# Mutating an antibody against BamE

The target is the bacterial outer membrane protein assembly factor BamE: MGKKLAFVVSFLFLLGCLPAGRDFPTVPVKEIQTNVTTKNQIFSYFGEPVEQGLETGGYETWTYYYIVYSVGGVQTRKQLQVTFNKDNTVRSYSFTSK

The starting design is an antibody Fv: VH: EVQLVESGAEVKKPGASVKVSCKASGYTLTHDIMHWVRQAPGQRLEWMGWIAFLNGLTKYSQKFQDRVTITRDTSASTAYMELSSLRSEDTAIYYCARQTGASVTEDSIKGHADPYYWGQGTLVTVSS VL: QSALTQPASVSGSPGQSITISCTGTSSDIGDYDAVSWFQQHPGKAPKLMLYDVSKRPSGVSSRFSGSKSGNTASLTISGLQAEDEADYYCSSRAANRSYVFGGGTKLTVL

A model of the two together, with the target as the first chain:
Amino acid sequence: MGKKLAFVVSFLFLLGCLPAGRDFPTVPVKEIQTNVTTKNQIFSYFGEPVEQGLETGGYETWTYYYIVYSVGGVQTRKQLQVTFNKDNTVRSYSFTSK
Amino acid sequence: EVQLVESGAEVKKPGASVKVSCKASGYTLTHDIMHWVRQAPGQRLEWMGWIAFLNGLTKYSQKFQDRVTITRDTSASTAYMELSSLRSEDTAIYYCARQTGASVTEDSIKGHADPYYWGQGTLVTVSS
Amino acid sequence: QSALTQPASVSGSPGQSITISCTGTSSDIGDYDAVSWFQQHPGKAPKLMLYDVSKRPSGVSSRFSGSKSGNTASLTISGLQAEDEADYYCSSRAANRSYVFGGGTKLTVL
Repeated sequence: MGKKLAFVVSFLFLLGCLPAGRDFPTVPVKEIQTNVTTKNQIFSYFGEPVEQGLETGGYETWTYYYIVYSVGGVQTRKQLQVTFNKDNTVRSYSFTSK
Repeated sequence: EVQLVESGAEVKKPGASVKVSCKASGYTLTHDIMHWVRQAPGQRLEWMGWIAFLNGLTKYSQKFQDRVTITRDTSASTAYMELSSLRSEDTAIYYCARQTGASVTEDSIKGHADPYYWGQGTLVTVSS
Repeated sequence: QSALTQPASVSGSPGQSITISCTGTSSDIGDYDAVSWFQQHPGKAPKLMLYDVSKRPSGVSSRFSGSKSGNTASLTISGLQAEDEADYYCSSRAANRSYVFGGGTKLTVL
């Protein structure tokens, strides 16, 4: 019973080159300027965020991520998180890519 | 270590203009904001404006907006501040101050409100 | 004339703690958490002591600490030393991408 369930679960993972999140362009990350770039510009660069939230102090946060696992070993992983000042300029941001 | 080197002291007559330069040595100012701040003898620091190196966007203090022009040359890693229609009360030390906008590693870019680094100051004397 | 309000002077004895206040409005301190503090010795350029309210740059002593409550930011210097005698300025990122400085505080160490 457990081996058949584990095999089916493993087989489904091997069949799925499933992306998590949504692809987004990475070149515009170099255009982001803390305290200058606006929320509207971020939306223009990257589109709708995958997740929205609040950080400590009530600062709005947008998260973009894209993760692809492929058969054959190559994976794409990138994440951008942007936190906004109350005047809708960028307060901080973090981009990672592997 | 980053150093900001300002141009040398200047003596000007009333009604003239002055242009002070501020060069970063040791790296490129792509994501930085350069502020200009002045200090008259024995007086407080006064913010004059800033320029963003990436796109040339400026913001000026209301006090100076009619007389100040801030520019940059990205290839030279240099910012400039020009003050026109000089008066004796414009006698001051003019500082550039850099606010770094990003930290870059092999796998990441992190943007934040970074520490300020100051130039040595440029004395501008306005006298007849 | 938009300026952050600081006391004109403060004093303390070696080894004591002192606090310098910096008061503005919601549009220049309360809403942003972007207060910086600068130390200026006579004849020298300002030196950054704190940014983003309470963060210390590398090389700044932990004797320097910062906080904010409402529209007032505070710089606290513990274990006061003779070399701490200087002028201290606060600054903040304000609305419309503007910046503002306080009037400065002269610290005297007895």

Numbering is sequential along each chain. Antibody residues are marked heavy or light; unmarked residues are BamE's. Every structure and outcome here is computed, not measured.

Heavy CDR3 pairs with the target strand from Y93 to S97 through backbone hydrogen bonds. The other heavy loops cover K30 to V36, while the light chain reaches N35, V36, Y59 and the region from N85 to R91. Each trial is compared with the reference, the best design so far.

## Heavy H31N, G111D and H112N

Q: Heavy H31 hydrogen-bonds to K30's backbone, while the backbones of heavy G111 and H112 bond to Y93 and T34. What if they become asparagine, aspartate and asparagine?

A: Computed binding goes far down, and no reliable pose emerges. Three anchors change together, so none can be singled out.

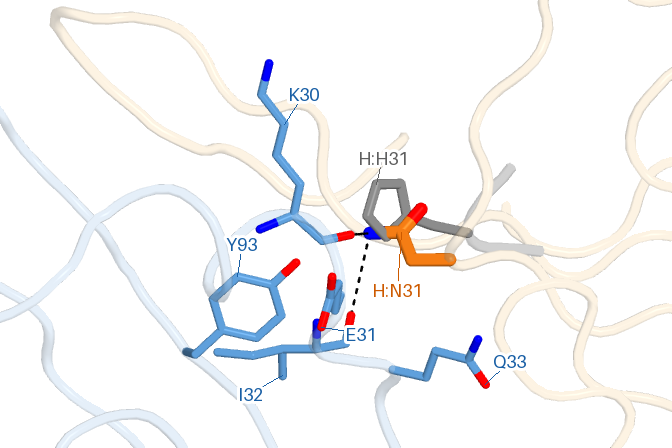
Heavy H31N near K30, E31 and Q33, with the old side chain gray, the new one orange and target residues blue. Each close-up shows one of several predicted models, with close polar atoms joined by dashes; some don't hold up in repeat predictions, and the text doesn't count them.

## Heavy S103I and K110E, light R97K

Q: Heavy S103 has no steady contact, heavy K110 lies against S94, and light R97 touches V36 and bonds to its backbone. How do isoleucine, glutamate and lysine fare?

A: The trio is predicted to be strongly deleterious. Its placement is uncertain, leaving no contacts to explain why.

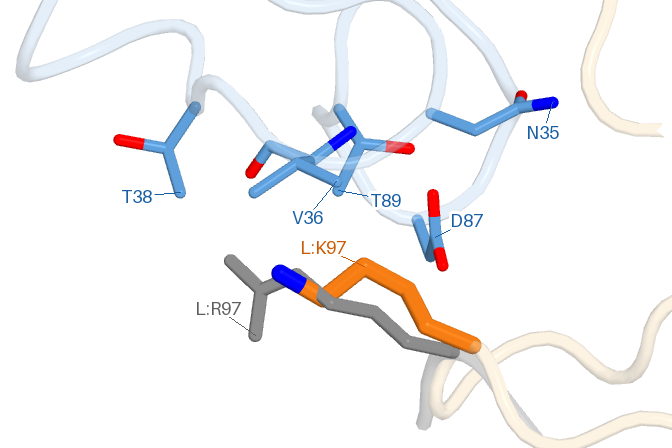
Light R97K near N35, V36 and T89, overlaid on the reference pose.

## Heavy S103T, E106D and D114G

Q: None of these CDR3 residues steadily touches BamE. Does changing them matter?

A: The mutations are predicted to be beneficial, and this design becomes the reference. The new residues make no steady contact either. Light D31's backbone gains a hydrogen bond to Y59, and light R93 switches its bond from N35's backbone to its side chain. An indirect effect on loop shape is plausible.

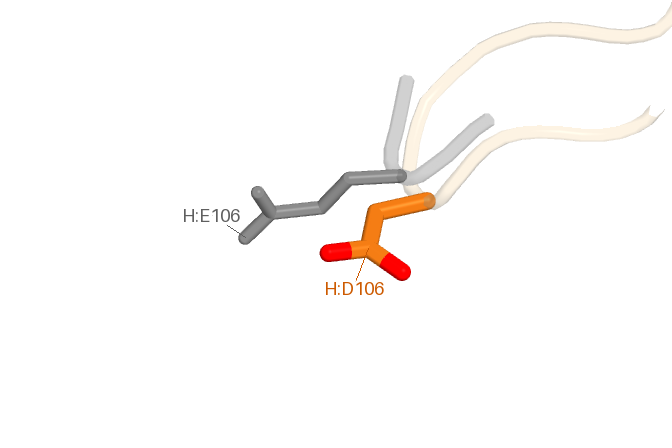
Heavy E106D, with no target residue close enough to draw.

## Heavy L57W, S108F and G111Q

Q: Heavy L57 grazes V36, heavy S108 rests on T96, and heavy G111 pairs with Y93. What do larger side chains do?

A: The variant is predicted to bind far more weakly, without a dependable pose. Added bulk may crowd the paired strands.

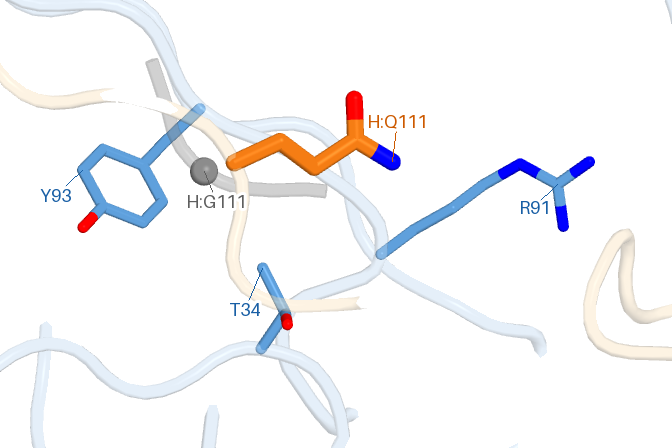
Heavy G111Q near T34, R91 and Y93.

## Heavy K110G, light D31E and R93N

Q: Heavy K110 contacts S94, light D31 contacts Y59 and K86, and light R93 bonds to N35 and forms a salt bridge with D87. What follows from glycine, glutamate and asparagine?

A: Computed binding drops sharply, and the pose is unresolved. Neutral asparagine cannot form the salt bridge, one possible cause.

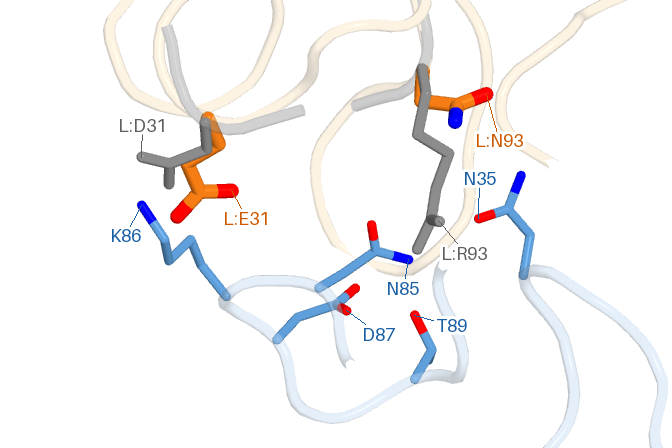
Light D31E and R93N near N35, K86 and D87, overlaid on the reference pose.

## Heavy I109F and H112N, light R93N

Q: Heavy I109 lies against Y93 and pairs with F95, heavy H112 bonds to T34, and light R93 engages N35 and D87. How do phenylalanine and two asparagines perform?

A: They are predicted to be highly deleterious, with no trustworthy pose. Both asparagines appear in earlier losses, but neither is tested alone.

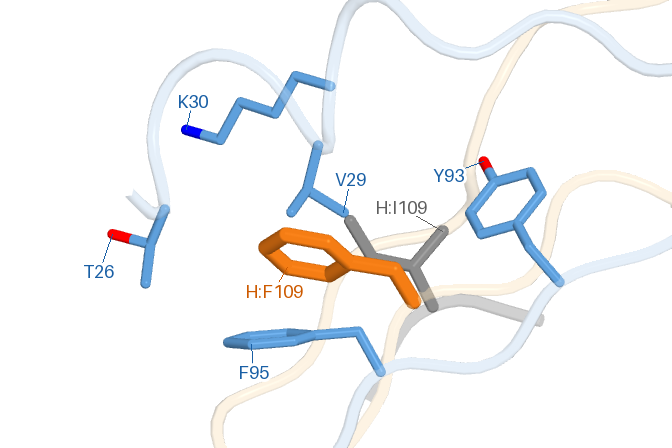
Heavy I109F near V29, Y93 and F95.

## Light D33A, R97E and Y99L

Q: These light residues hydrogen-bond to Y59, V36's backbone and N35, respectively. What happens with alanine, glutamate and leucine?

A: Computed binding goes down. Light A33 and E97 only brush the target, and light L99 has no steady contact. Losing these hydrogen bonds probably outweighs a new one from heavy H31's backbone to Q33.

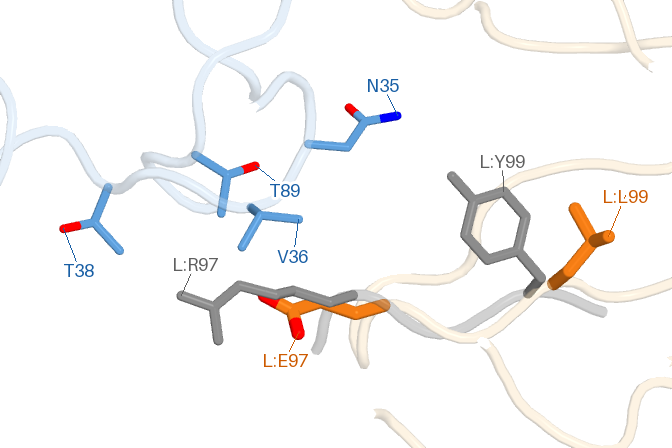
Light R97E and Y99L near N35, V36 and T89.

## Heavy N55F, V104I and K110E

Q: Heavy N55 skims Q33, heavy V104 has no steady contact, and heavy K110 lies against S94. What do phenylalanine, isoleucine and glutamate bring?

A: This design is predicted to bind more tightly and becomes the reference. Heavy F55 packs against E31, heavy E110 adds a hydrogen bond to S94, and heavy I104 still makes no steady contact. The ring may bury more surface, and carboxylate suits a serine hydroxyl. Heavy K110E also features in an earlier loss, so its context evidently matters.

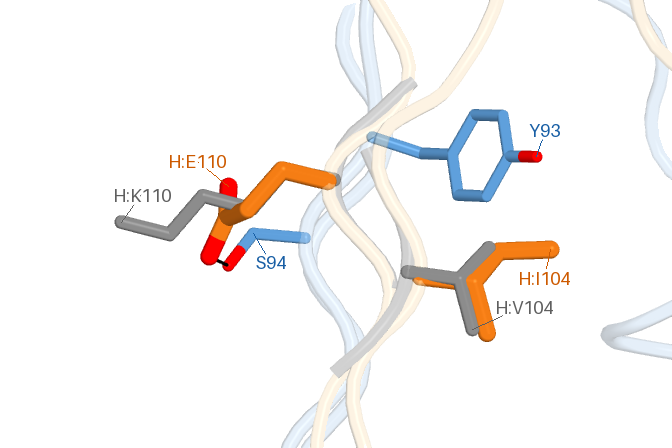
Heavy K110E and V104I with Y93 and S94.

## Heavy G101S, E110D and G111R

Q: The backbones of heavy G101 and G111 bond to T34 and Y93, and heavy E110 bonds to S94. What if the glycines gain side chains and the acid shortens?

A: Computed binding falls steeply, and no convincing pose remains. The glycine sites may lack room, or aspartate may fall short of S94.

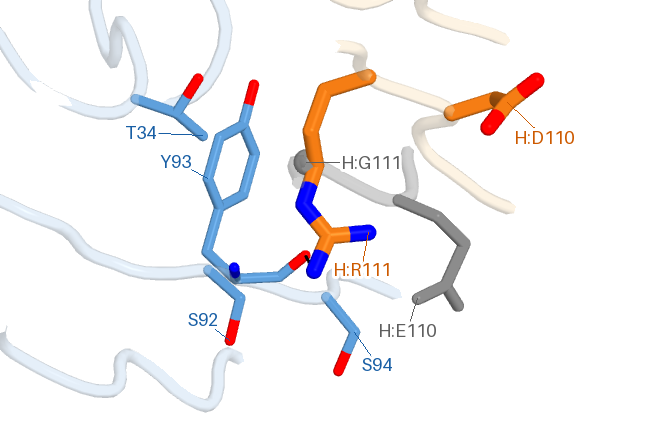
Heavy G111R and E110D near T34, Y93 and S94.

## Heavy S108A, light D31Y and R97G

Q: Heavy S108 touches T96, light D31 touches Y59 and K86, and light R97 touches V36 and T89. How do alanine, tyrosine and glycine compare?

A: Binding is predicted to be much weaker. Light Y31 contacts K86 and D87, but heavy A108 scarcely meets the strand, light G97 has no steady contact, and light Y32 loses its bond to R91. The tyrosine apparently cannot offset these losses.

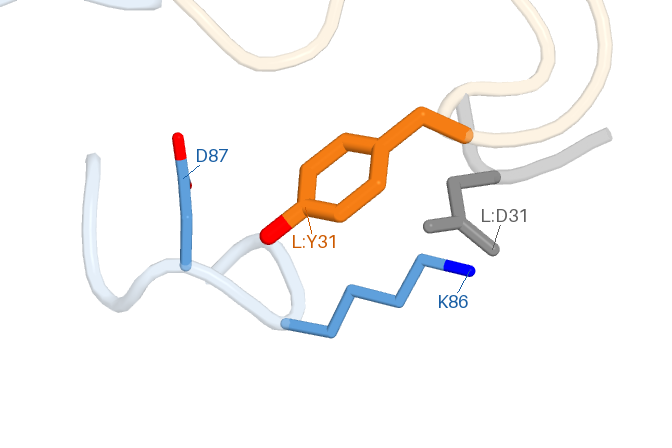
Light D31Y near K86 and D87, with the earlier binder overlaid on the new pose.

## Heavy A52S, light Y32F and R93T

Q: Heavy A52 grazes Q33 and V36, light Y32 contacts N85, D87 and R91, and light R93 binds D87 and T89. What comes of serine, phenylalanine and threonine?

A: The set is predicted to be strongly deleterious, and its pose is unreliable. As with asparagine, removing the charge opposite D87 is a plausible cause.

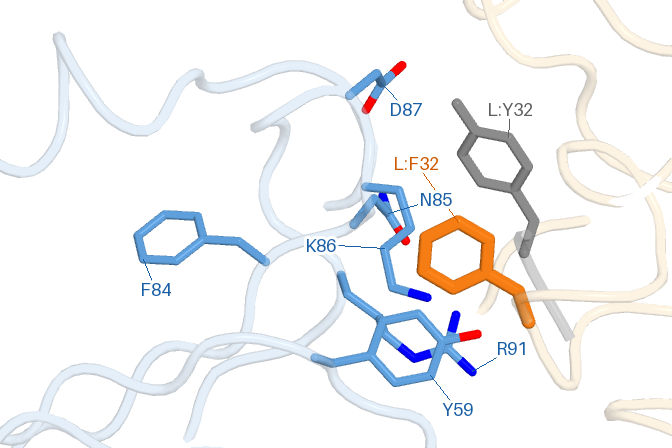
Light Y32F near N85, D87 and R91, overlaid on the reference pose.

## Heavy L57I and I109V, light Y99N

Q: Heavy L57 skims V36, heavy I109 packs against Y93 and F95, and light Y99 bonds to N35. How do isoleucine, valine and asparagine fare?

A: Computed binding goes down. Heavy I57 meets V36 more fully, but heavy V109 keeps only its backbone bond to F95 and its packing with Y93, and light N99 loses N35. Shorter side chains probably lack the reach. Light D33 also trades its Y59 bond for a salt bridge with R91.

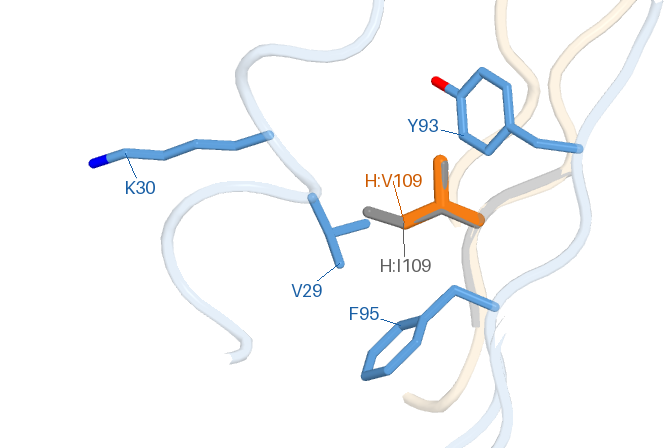
Heavy I109V near V29, Y93 and F95.

## Heavy S108Y, light R97K and Y99R

Q: Heavy S108 rests on T96, light R97 contacts V36 and T89, and light Y99 bonds to N35. What do tyrosine, lysine and arginine do?

A: The variant is predicted to bind more weakly. Heavy Y108 lies against S94, perhaps displacing heavy E110, which loses its contacts there. Light K97 keeps the V36 bond but loses T89, and light R99 finds no steady partner.

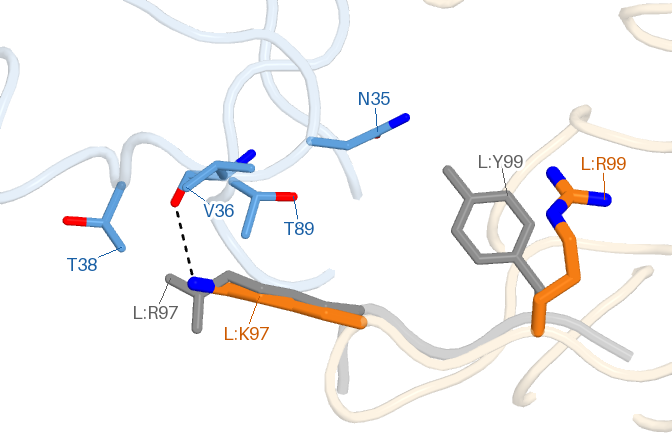
Light R97K and Y99R near N35, V36 and T89.

## Heavy F55A, L57R and G111A

Q: Heavy F55 packs against E31, heavy L57 grazes V36, and heavy G111 pairs with Y93. What if they become alanine, arginine and alanine?

A: Computed binding goes far down. Heavy A55 gives up E31, while heavy R57 meets V36. Heavy A111 keeps its pairing and packs against Y93, but heavy H112 loses its bond to T34. Even a methyl group may shift this loop, though the missing ring could also matter.

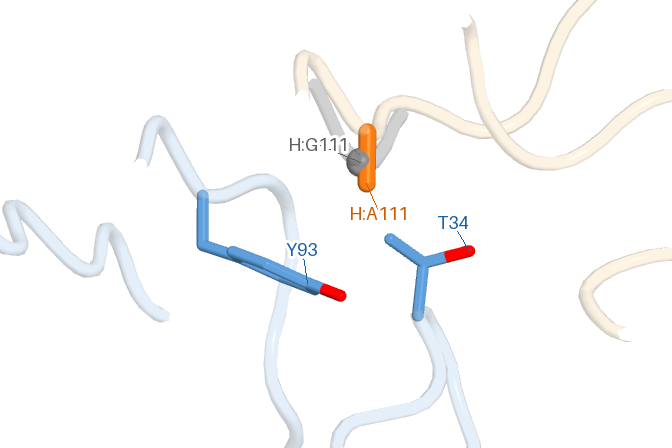
Heavy G111A between T34 and Y93.

## Heavy G111K, light A95P and R97K

Q: Heavy G111 pairs with Y93, light A95 brushes D87, and light R97 contacts V36 and T89. How do two lysines and a proline perform?

A: They are predicted to be highly deleterious, giving no credible pose. Crowding at heavy 111 would fit the other replacements there, although proline could also distort light CDR3.

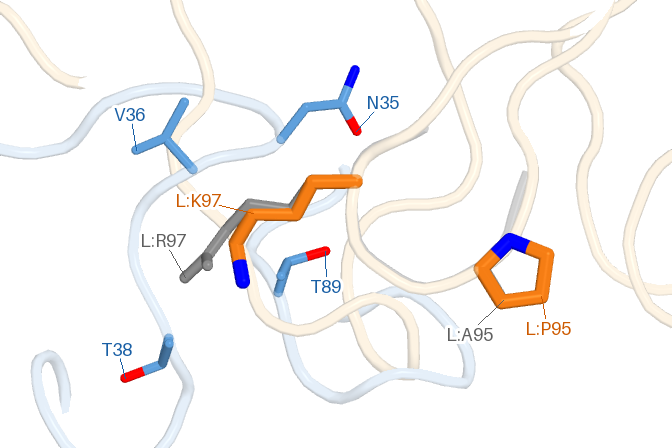
Light R97K and A95P near N35, V36 and T89, overlaid on the reference pose.

## The resulting design

The best design carries heavy N55F, S103T, V104I, E106D, K110E and D114G: VH: EVQLVESGAEVKKPGASVKVSCKASGYTLTHDIMHWVRQAPGQRLEWMGWIAFLFGLTKYSQKFQDRVTITRDTSASTAYMELSSLRSEDTAIYYCARQTGATITDDSIEGHAGPYYWGQGTLVTVSS VL: QSALTQPASVSGSPGQSITISCTGTSSDIGDYDAVSWFQQHPGKAPKLMLYDVSKRPSGVSSRFSGSKSGNTASLTISGLQAEDEADYYCSSRAANRSYVFGGGTKLTVL

It is predicted to bind far more tightly than the start, with a confidently modelled interface.

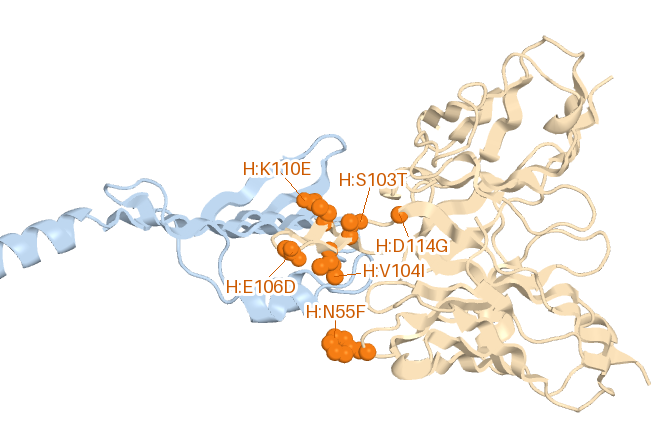
The final complex, with BamE pale blue, the antibody pale orange and the changed side chains as orange spheres.

## What BamE wants from a binder

These preferences are inferred, since no mutation is tested alone. The predictions favor a heavy CDR3 whose backbone pairs with Y93, F95 and S97 and bonds to T34. Along it, they favor small serine at heavy 108, isoleucine at heavy 109 against the aromatic rings, glutamate at heavy 110 facing S94, and glycine at heavy 111 followed by histidine. Heavy H31 holds K30's backbone, while hydrophobic heavy W50, L54 and F55 cover V36, Q33 and E31.

On the light chain, they favor arginine at 93 opposite D87, arginine at 97 reaching V36 and T89, and tyrosine at 99 for N35, with light D31, Y32 and D33 holding Y59 and the stretch from N85 to R91.

The predictions argue against any side chain at heavy 111, losing the charge at light 93, and replacing light R97 or Y99. The CDR3 positions without steady target contact appear to offer more room for change.